The target is the cytoskeleton-binding toxin CbtA from Escherichia coli.

Target sequence: MKTLPVLPGQAASSRPSPVEIWQILLSRLLDQHYGLTLNDTPFADERVIEQHIEAGISLCDAVNFLVEKYALVRTDQPGFSACTRSQLINSIDILRARRATGLMTRDNYRTVNNITLGKYPEAK

Starting antibody Fv, numbered sequentially along each of its heavy (HC) and light (LC) chains: VH: QVQLVQSGAEVKKPGASVKVSCKASGYTFTDYGINWMRQAPGQGLEWMGWINTGTGKPTYADKFQGRVTFTLDTSISTAYMELSRLRSDDTAVYYCARAFARVSPDLFDYWGQGTLVTVSS VL: DVVMTQSPLSLPVTLGQPASISCRSSQSVVFGKGVNYLHWYLQKPGQSPQLLIYLASLRASGVPDRFSGSGSGTDFTLKISRVEAEDVGVYYCMQNLQLPPTFGQGTKLEIK

Co-folded model of the target and the binder:
Amino acid sequence: MKTLPVLPGQAASSRPSPVEIWQILLSRLLDQHYGLTLNDTPFADERVIEQHIEAGISLCDAVNFLVEKYALVRTDQPGFSACTRSQLINSIDILRARRATGLMTRDNYRTVNNITLGKYPEAK
Amino acid sequence: QVQLVQSGAEVKKPGASVKVSCKASGYTFTDYGINWMRQAPGQGLEWMGWINTGTGKPTYADKFQGRVTFTLDTSISTAYMELSRLRSDDTAVYYCARAFARVSPDLFDYWGQGTLVTVSS
Amino acid sequence: DVVMTQSPLSLPVTLGQPASISCRSSQSVVFGKGVNYLHWYLQKPGQSPQLLIYLASLRASGVPDRFSGSGSGTDFTLKISRVEAEDVGVYYCMQNLQLPPTFGQGTKLEIK
């Protein structure tokens, strides 16, 4: 089962749910770094996202799991790299995605930080 | 409605090749990868590999590397599996299945009806 | 490759009674601390397989709630609370934490 994608570039409300935060940020990260959409991955299914959030998976680890398992190649590293090229994203990529999608405001900063770091328990 | 319709049963002699088609409908073909499985008579399921329908890049299970080829015709939403140098133990029902996502041969949520390939002299 | 072992291989059940099928993997199929990349399929007689349960416990669309999945790590269970005639067929577990995805050998459920 696949859900309809979240509207491009914007959250549906000023206080998005944990699942919506993952949808927004995953969409940005996949597009920016791999030229992919949510629908290209298992995270198109909201229930898949919910399971990963409940398990305390960080957003960075979720993306990098896809990258390693499916041998994804970054599209934002053009040109010649002489030594080692990492296809993985890092915490700086996460912070840039949060900024680009409006998820670093006073109202949402702490909640989004906890969700992206895998520290958002089901009770809070 | 998502549907995968496979070509009809085939009878082949050892050493021949077979090409099975899998025509998809009810969804955007290039948004979901196509996996191939087989099931020998009275046996379980065996994954043969998958193809990324967006790029056309196949991945083959080690057992079939060198004998199987996956191809696409995206203009008619169709995937193909060709198995060469057939042996009697290649007798099986061959299935195509849609992957949960384009870059992921993960879950197989919709399957074709199966194609019986019989290899006998 | 991850080897998936099912038990029992044959399961005769009386209509209306519960059934339970076990699946064990040769290595962990868990991502991180708790996402189990273990799935269940049913192949009814003369049909292609259909997805029943994914990620150990999520029911696929259209699957009745008498089907449930549980377990973690290397040990998983599919349960049917009240077996109906339409539940006859071969049940397969499958892991896809690692490529290649691999299936169990199957459990044939029959009505006594």

All structures and binding outcomes here are computed predictions rather than measurements.

## Round 1: LC 32

Problem: Is LC Gly32→Asn expected to enhance or reduce affinity?

Solution: Neither is expected. In CDR-L1, glycine only grazes target Ile57, while asparagine rests against it and hydrogen-bonds to target Asp61. Contacts lost elsewhere may offset this. The starting design remains the incumbent.

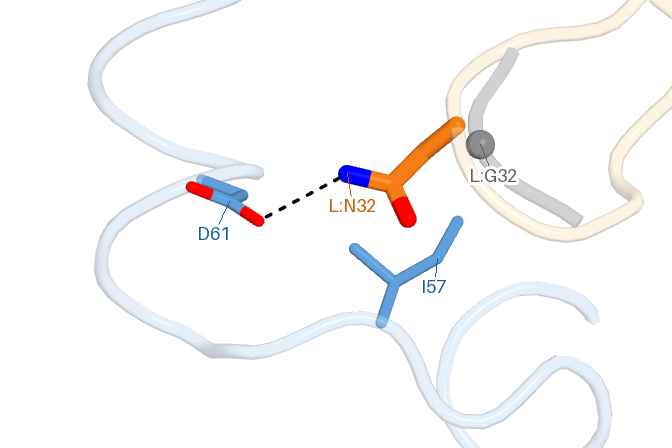
LC Gly32→Asn beside target Ile57 and Asp61, with the old residue gray, the new one orange and the target's residues blue. Each close-up shows one of several predicted models, with close polar atoms joined by dashes; the text follows the consensus of the predictions, so the two can differ.

## Round 2: LC 37 and 58

Problem: Is LC Tyr37→Asp + LC Leu58→His likely to gain or lose affinity?

Solution: Likely to lose a great deal. The binder adopts a different pose, with LC 37 trading target His52 and Phe65 for Lys69 and Tyr70. LC 58 lets go of target Arg47 and Gln51. Either change could be responsible.

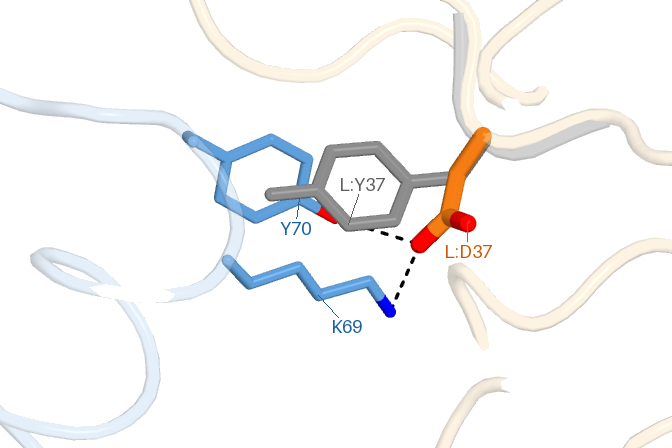
LC Tyr37→Asp near target Lys69 and Tyr70, with the old binder overlaid on the new pose.

## Round 3: LC 97

Problem: Does LC Leu97→Glu bind less well than the incumbent?

Solution: Yes, far less well, by prediction. This CDR-L3 leucine lies against target Phe65, whereas glutamate only skims Phe65 and Lys69. A charged group is probably a poor partner for that aromatic surface.

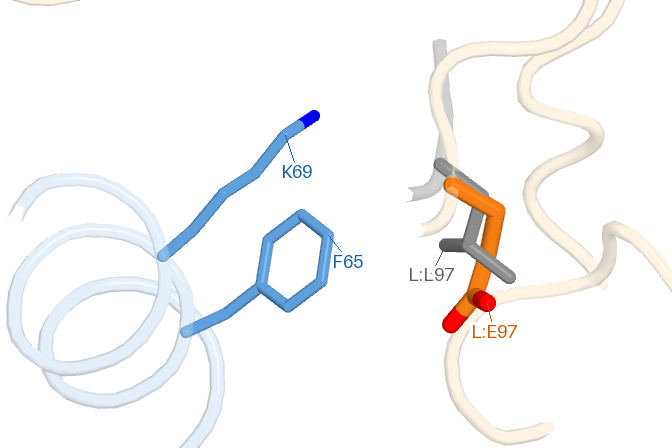
LC Leu97→Glu beside target Phe65 and Lys69.

## Round 4: HC 52

Problem: Weaker or stronger: the binder with HC Asn52→Asp?

Solution: Predicted stronger, making it the new incumbent. Neither residue at this CDR-H2 position keeps contact with the target. Elsewhere, HC Val103 gains target Thr41 and Leu66, while LC Tyr37 loses target His52. The contacts offer no direct explanation.

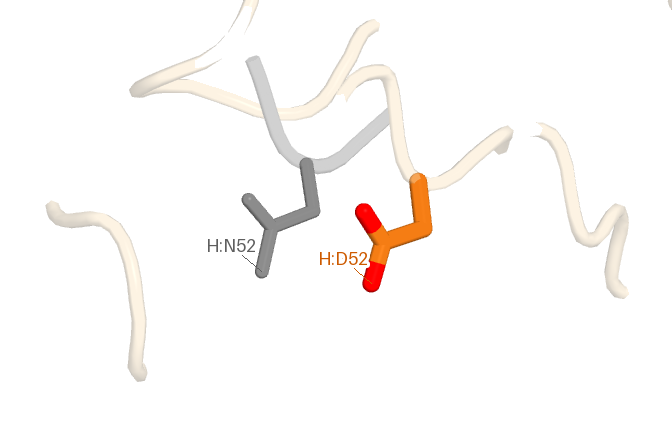
HC Asn52→Asp, with no target residue close enough to draw.

## Round 5: LC 32

Problem: So if I introduce LC Gly32→Asn into this incumbent, does binding go down?

Solution: No, predicted binding holds steady. Asparagine again sits closer to target Ile57, this time without bonding to Asp61. The change is not kept.

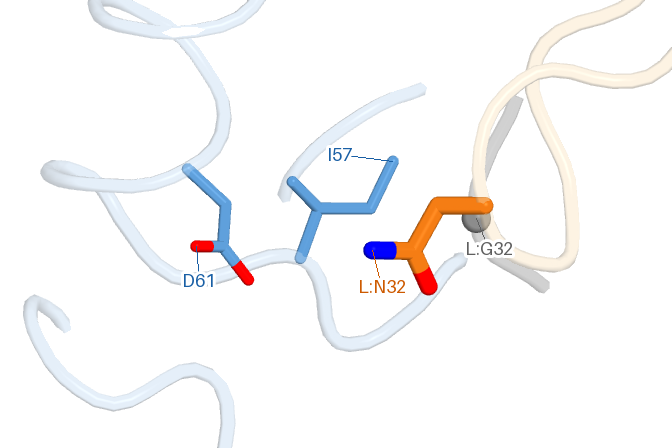
LC Gly32→Asn beside target Ile57 and Asp61.

## Round 6: HC 106

Problem: Is HC Asp106→Ile expected to enhance or reduce affinity?

Solution: Expected to reduce it sharply. This CDR-H3 aspartate forms a salt bridge with target Lys69 and a hydrogen bond with Tyr70. Isoleucine touches target Pro42 and Tyr70 but can make neither polar interaction, which probably explains the loss.

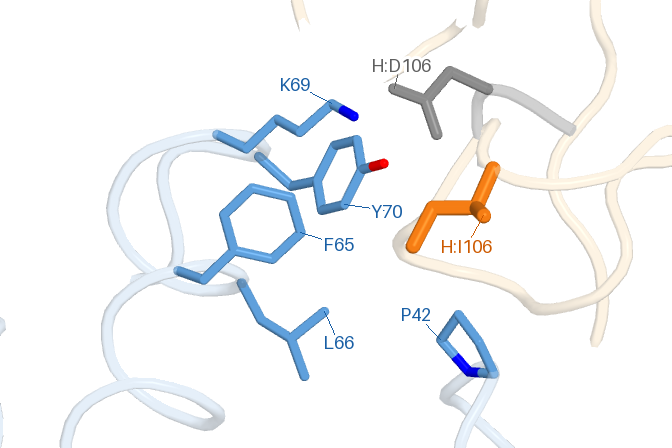
HC Asp106→Ile near target Pro42, Lys69 and Tyr70, with the old binder overlaid on the new pose.

## Round 7: LC 58

Problem: Is LC Leu58→Gln likely to gain or lose affinity?

Solution: Likely to lose affinity. The CDR-L2 leucine spans target Arg47, Val48 and Gln51, while glutamine keeps only Gln51. This stretch of helix seems to prefer a nonpolar cover.

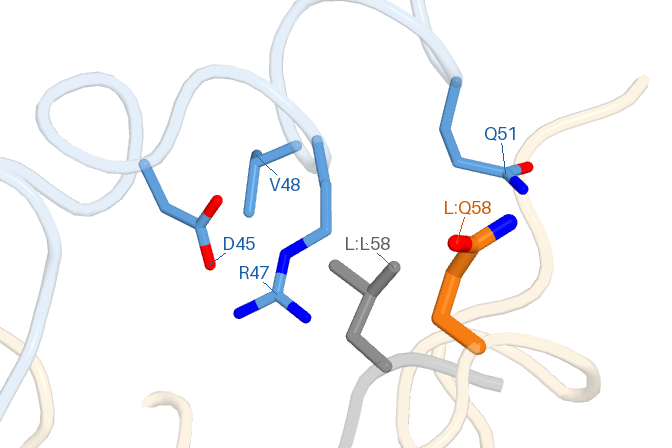
LC Leu58→Gln beside target Arg47, Val48 and Gln51.

## Round 8: LC 29 and 32

Problem: Does LC Val29→Leu + LC Gly32→Asn bind less well than the incumbent?

Solution: No, it is predicted to bind slightly better, and both changes carry forward. LC Asn32 meets target Ile57 and hydrogen-bonds to Asp61, while LC Lys33 bonds to the backbone of target Gly56. LC 29 has no lasting target contact before or after. Asparagine alone is neutral, so leucine may help indirectly, perhaps by settling the loop.

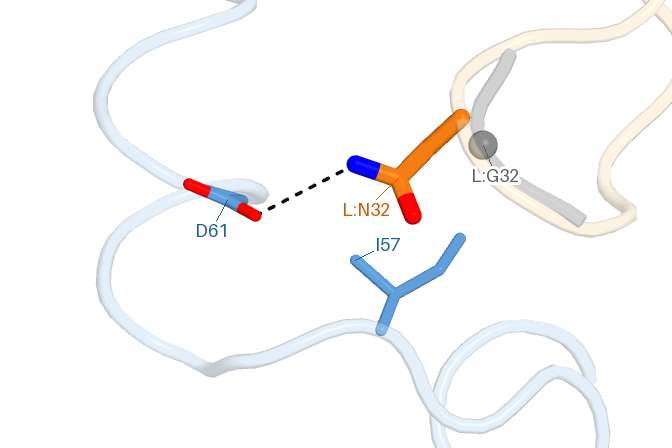
LC Gly32→Asn beside target Ile57 and Asp61.

## Round 9: HC 33 and LC 32

Problem: Weaker or stronger: the binder with HC Gly33→Ala + LC Asn32→Gly?

Solution: Predicted weaker. The hydrogen bonds to target Asp61 and Gly56 disappear, which may contribute. HC 33, in CDR-H1, has no stable target contact either way, but an indirect cost from alanine cannot be excluded.

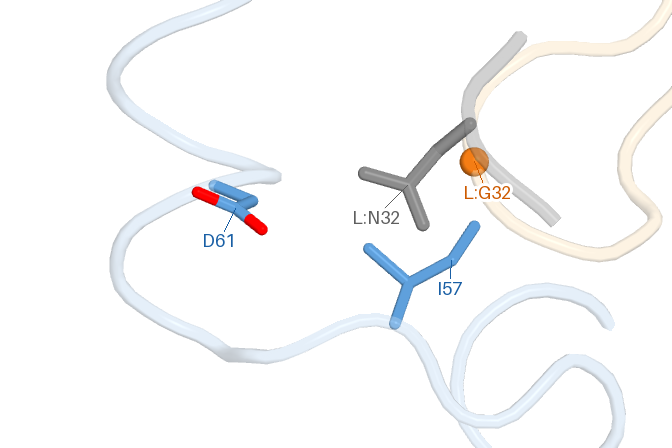
LC Asn32→Gly beside target Ile57 and Asp61.

## Round 10: HC 102 and LC 37

Problem: So if I introduce HC Arg102→His + LC Tyr37→Met, does binding go down?

Solution: Yes, predicted binding drops steeply. Histidine keeps the backbone hydrogen bond to target Asp40 but loses arginine's salt bridge. Methionine still touches target Phe65 and adds Lys69, while LC Phe31 leaves target Ile57 and Ala62. The missing charge and the missing tyrosine ring are both plausible causes.

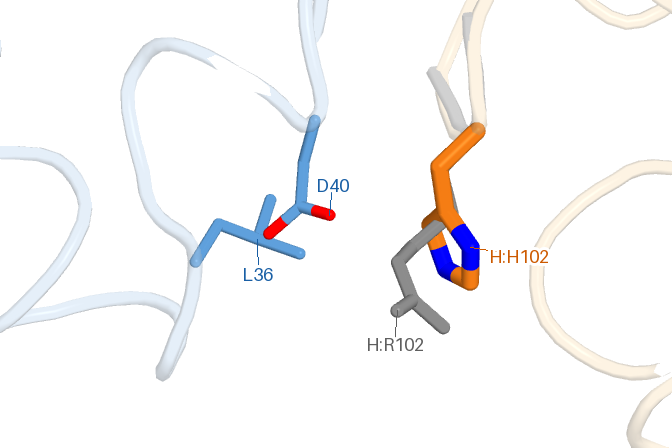
HC Arg102→His beside target Leu36 and Asp40.

## Round 11: HC 102 and LC 32

Problem: Is HC Arg102→Ile + LC Asn32→Leu expected to enhance or reduce affinity?

Solution: Expected to reduce it. Both positions keep their target neighbors, but the salt bridge to Asp40 and the hydrogen bond to Asp61 vanish. Nonpolar side chains probably suit these acids poorly, though the two effects cannot be separated.

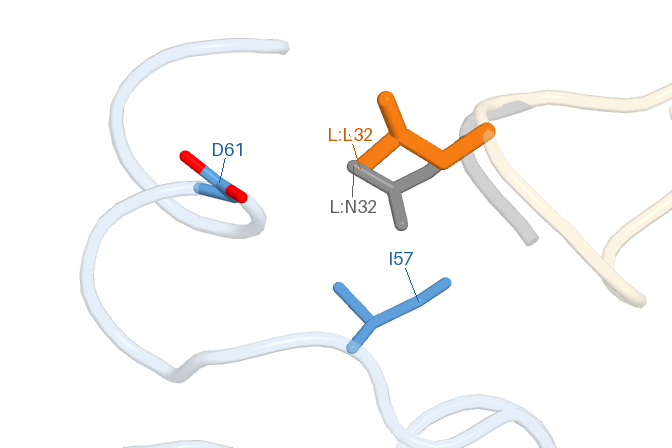
LC Asn32→Leu beside target Ile57 and Asp61.

## Round 12: LC 31

Problem: Is LC Phe31→Tyr likely to gain or lose affinity?

Solution: Likely neither, so the incumbent stays. Either ring lies against target Ile57 and Phe65. Tyrosine gives up target Ala62 and hydrogen-bonds to the Asp61 backbone, apparently an even trade.

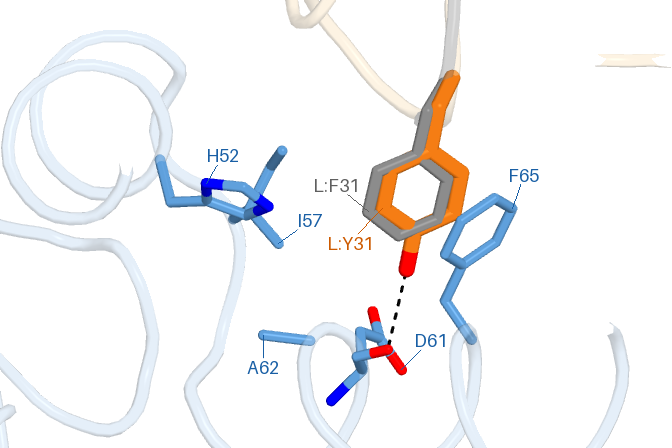
LC Phe31→Tyr among target Ile57, Asp61, Ala62 and Phe65.

## Round 13: LC 54

Problem: Does LC Tyr54→Asn bind less well than the incumbent?

Solution: No, about as well, by prediction. This framework tyrosine hydrogen-bonds to target Asp45 and Arg47, and the shorter asparagine holds neither. Those bonds may be worth little, or new contacts elsewhere may compensate. Tyrosine stays.

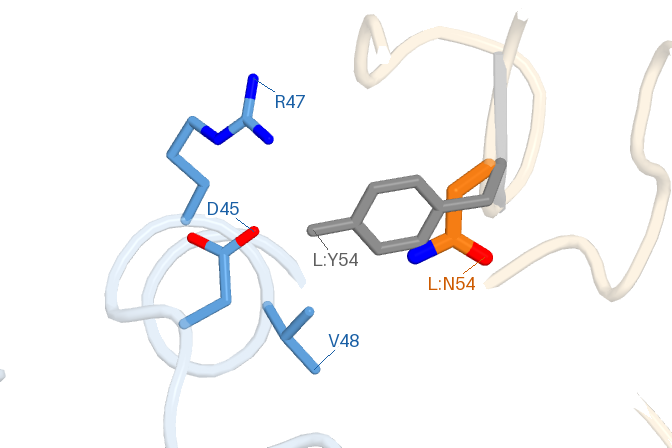
LC Tyr54→Asn near target Asp45, Arg47 and Val48.

## Round 14: LC 57

Problem: Weaker or stronger: the binder with LC Ser57→Leu?

Solution: Neither, as modelled, and serine stays. Its hydrogen bond from CDR-L2 to target Gln51 gives way to a glancing contact, suggesting that the bond is dispensable.

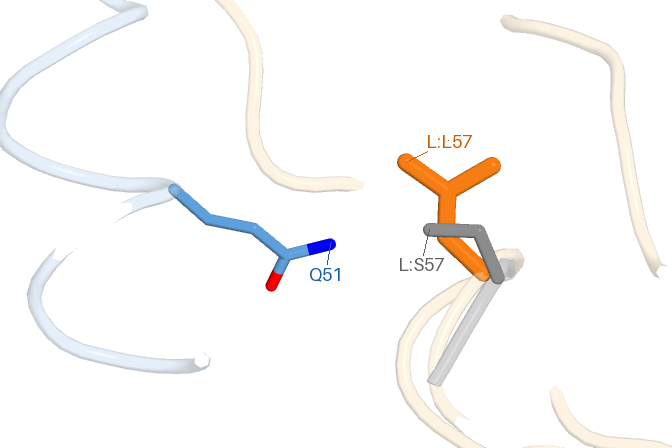
LC Ser57→Leu beside target Gln51.

## Round 15: LC 58

Problem: So if I introduce LC Leu58→Thr, does binding go down?

Solution: Yes, it is predicted to drop. Threonine touches target Arg47 and hydrogen-bonds to Gln51 but, like glutamine, misses Val48. The new bond apparently cannot replace leucine's hydrophobic coverage.

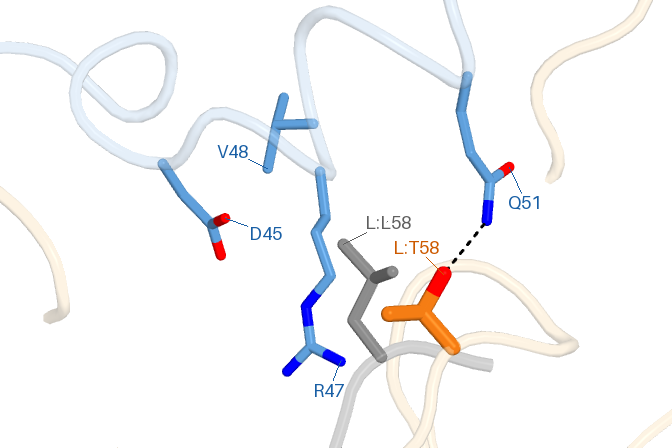
LC Leu58→Thr beside target Arg47, Val48 and Gln51.

## Round 16: HC 104 and LC 35

Problem: Is HC Ser104→Val + LC Val35→Tyr expected to enhance or reduce affinity?

Solution: Neither is expected, and the incumbent stays. HC 104 keeps target Pro42 and adds Tyr70. LC 35 swaps its fit against target Gln51, His52 and Ile57 for a hydrogen bond to His52 and contact with Phe65. The pose shifts, and gains and losses may cancel.

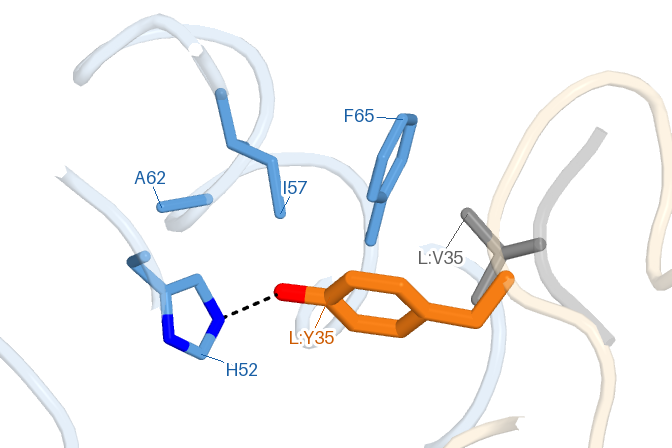
LC Val35→Tyr near target His52, Ile57 and Phe65, with the old binder overlaid on the new pose.

## Round 17: HC 104

Problem: Is HC Ser104→Trp likely to gain or lose affinity?

Solution: Likely to gain a little, and it becomes the incumbent. In CDR-H3, serine touches only target Pro42, whereas tryptophan also reaches Tyr70. Its broad ring probably covers both without disturbing other contacts.

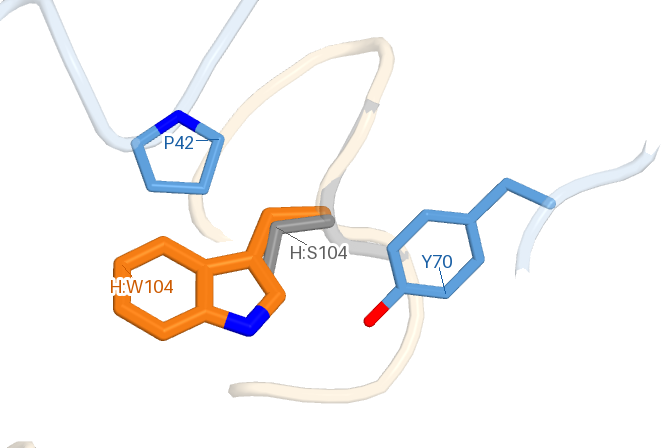
HC Ser104→Trp beside target Pro42 and Tyr70.

## Round 18: LC 33 and 35

Problem: Does LC Lys33→Gly + LC Val35→Ile bind less well than the incumbent?

Solution: No, predicted binding is about equal, and the pair is not kept. Glycine loses lysine's bond to the target Gly56 backbone, while isoleucine preserves valine's contacts with target Gln51, His52 and Ile57.

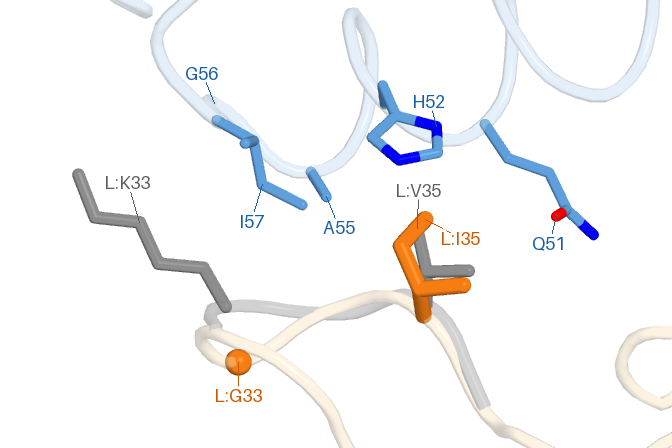
LC Lys33→Gly + LC Val35→Ile near target Gln51, His52, Gly56 and Ile57.

## What CbtA wants from a binder

The best design carries HC Asn52→Asp + HC Ser104→Trp + LC Val29→Leu + LC Gly32→Asn. It is predicted to bind far better than the start, with a confidently modelled interface.

Final sequence: VH: QVQLVQSGAEVKKPGASVKVSCKASGYTFTDYGINWMRQAPGQGLEWMGWIDTGTGKPTYADKFQGRVTFTLDTSISTAYMELSRLRSDDTAVYYCARAFARVWPDLFDYWGQGTLVTVSS VL: DVVMTQSPLSLPVTLGQPASISCRSSQSLVFNKGVNYLHWYLQKPGQSPQLLIYLASLRASGVPDRFSGSGSGTDFTLKISRVEAEDVGVYYCMQNLQLPPTFGQGTKLEIK

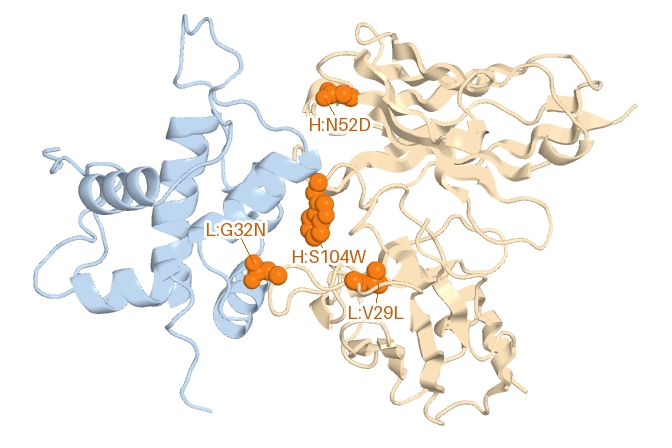
The final complex, with the target pale blue, the binder pale orange and the changed side chains as orange spheres.

The predictions favor a CDR-H3 with complementary charges: aspartate at HC 106 for target Lys69 and Tyr70, and probably arginine at HC 102 for target Asp40, though that position is only changed in pairs. Between them, HC Val103 nestles among target leucines, and a large aromatic at HC 104 adds a little.

On the light chain, they favor leucine at LC 58 over target Val48, and leucine at LC 97 against target Phe65. Phenylalanine or tyrosine serves at LC 31, while LC 54 and 57 tolerate losing their hydrogen bonds. Residues without target contacts count too: HC Asp52 is favored, as is LC Leu29 paired with the contacting LC Asn32.

The predictions argue against polar replacements for the two interface leucines, stripping the CDR-H3 charges and, less certainly, replacing LC Tyr37.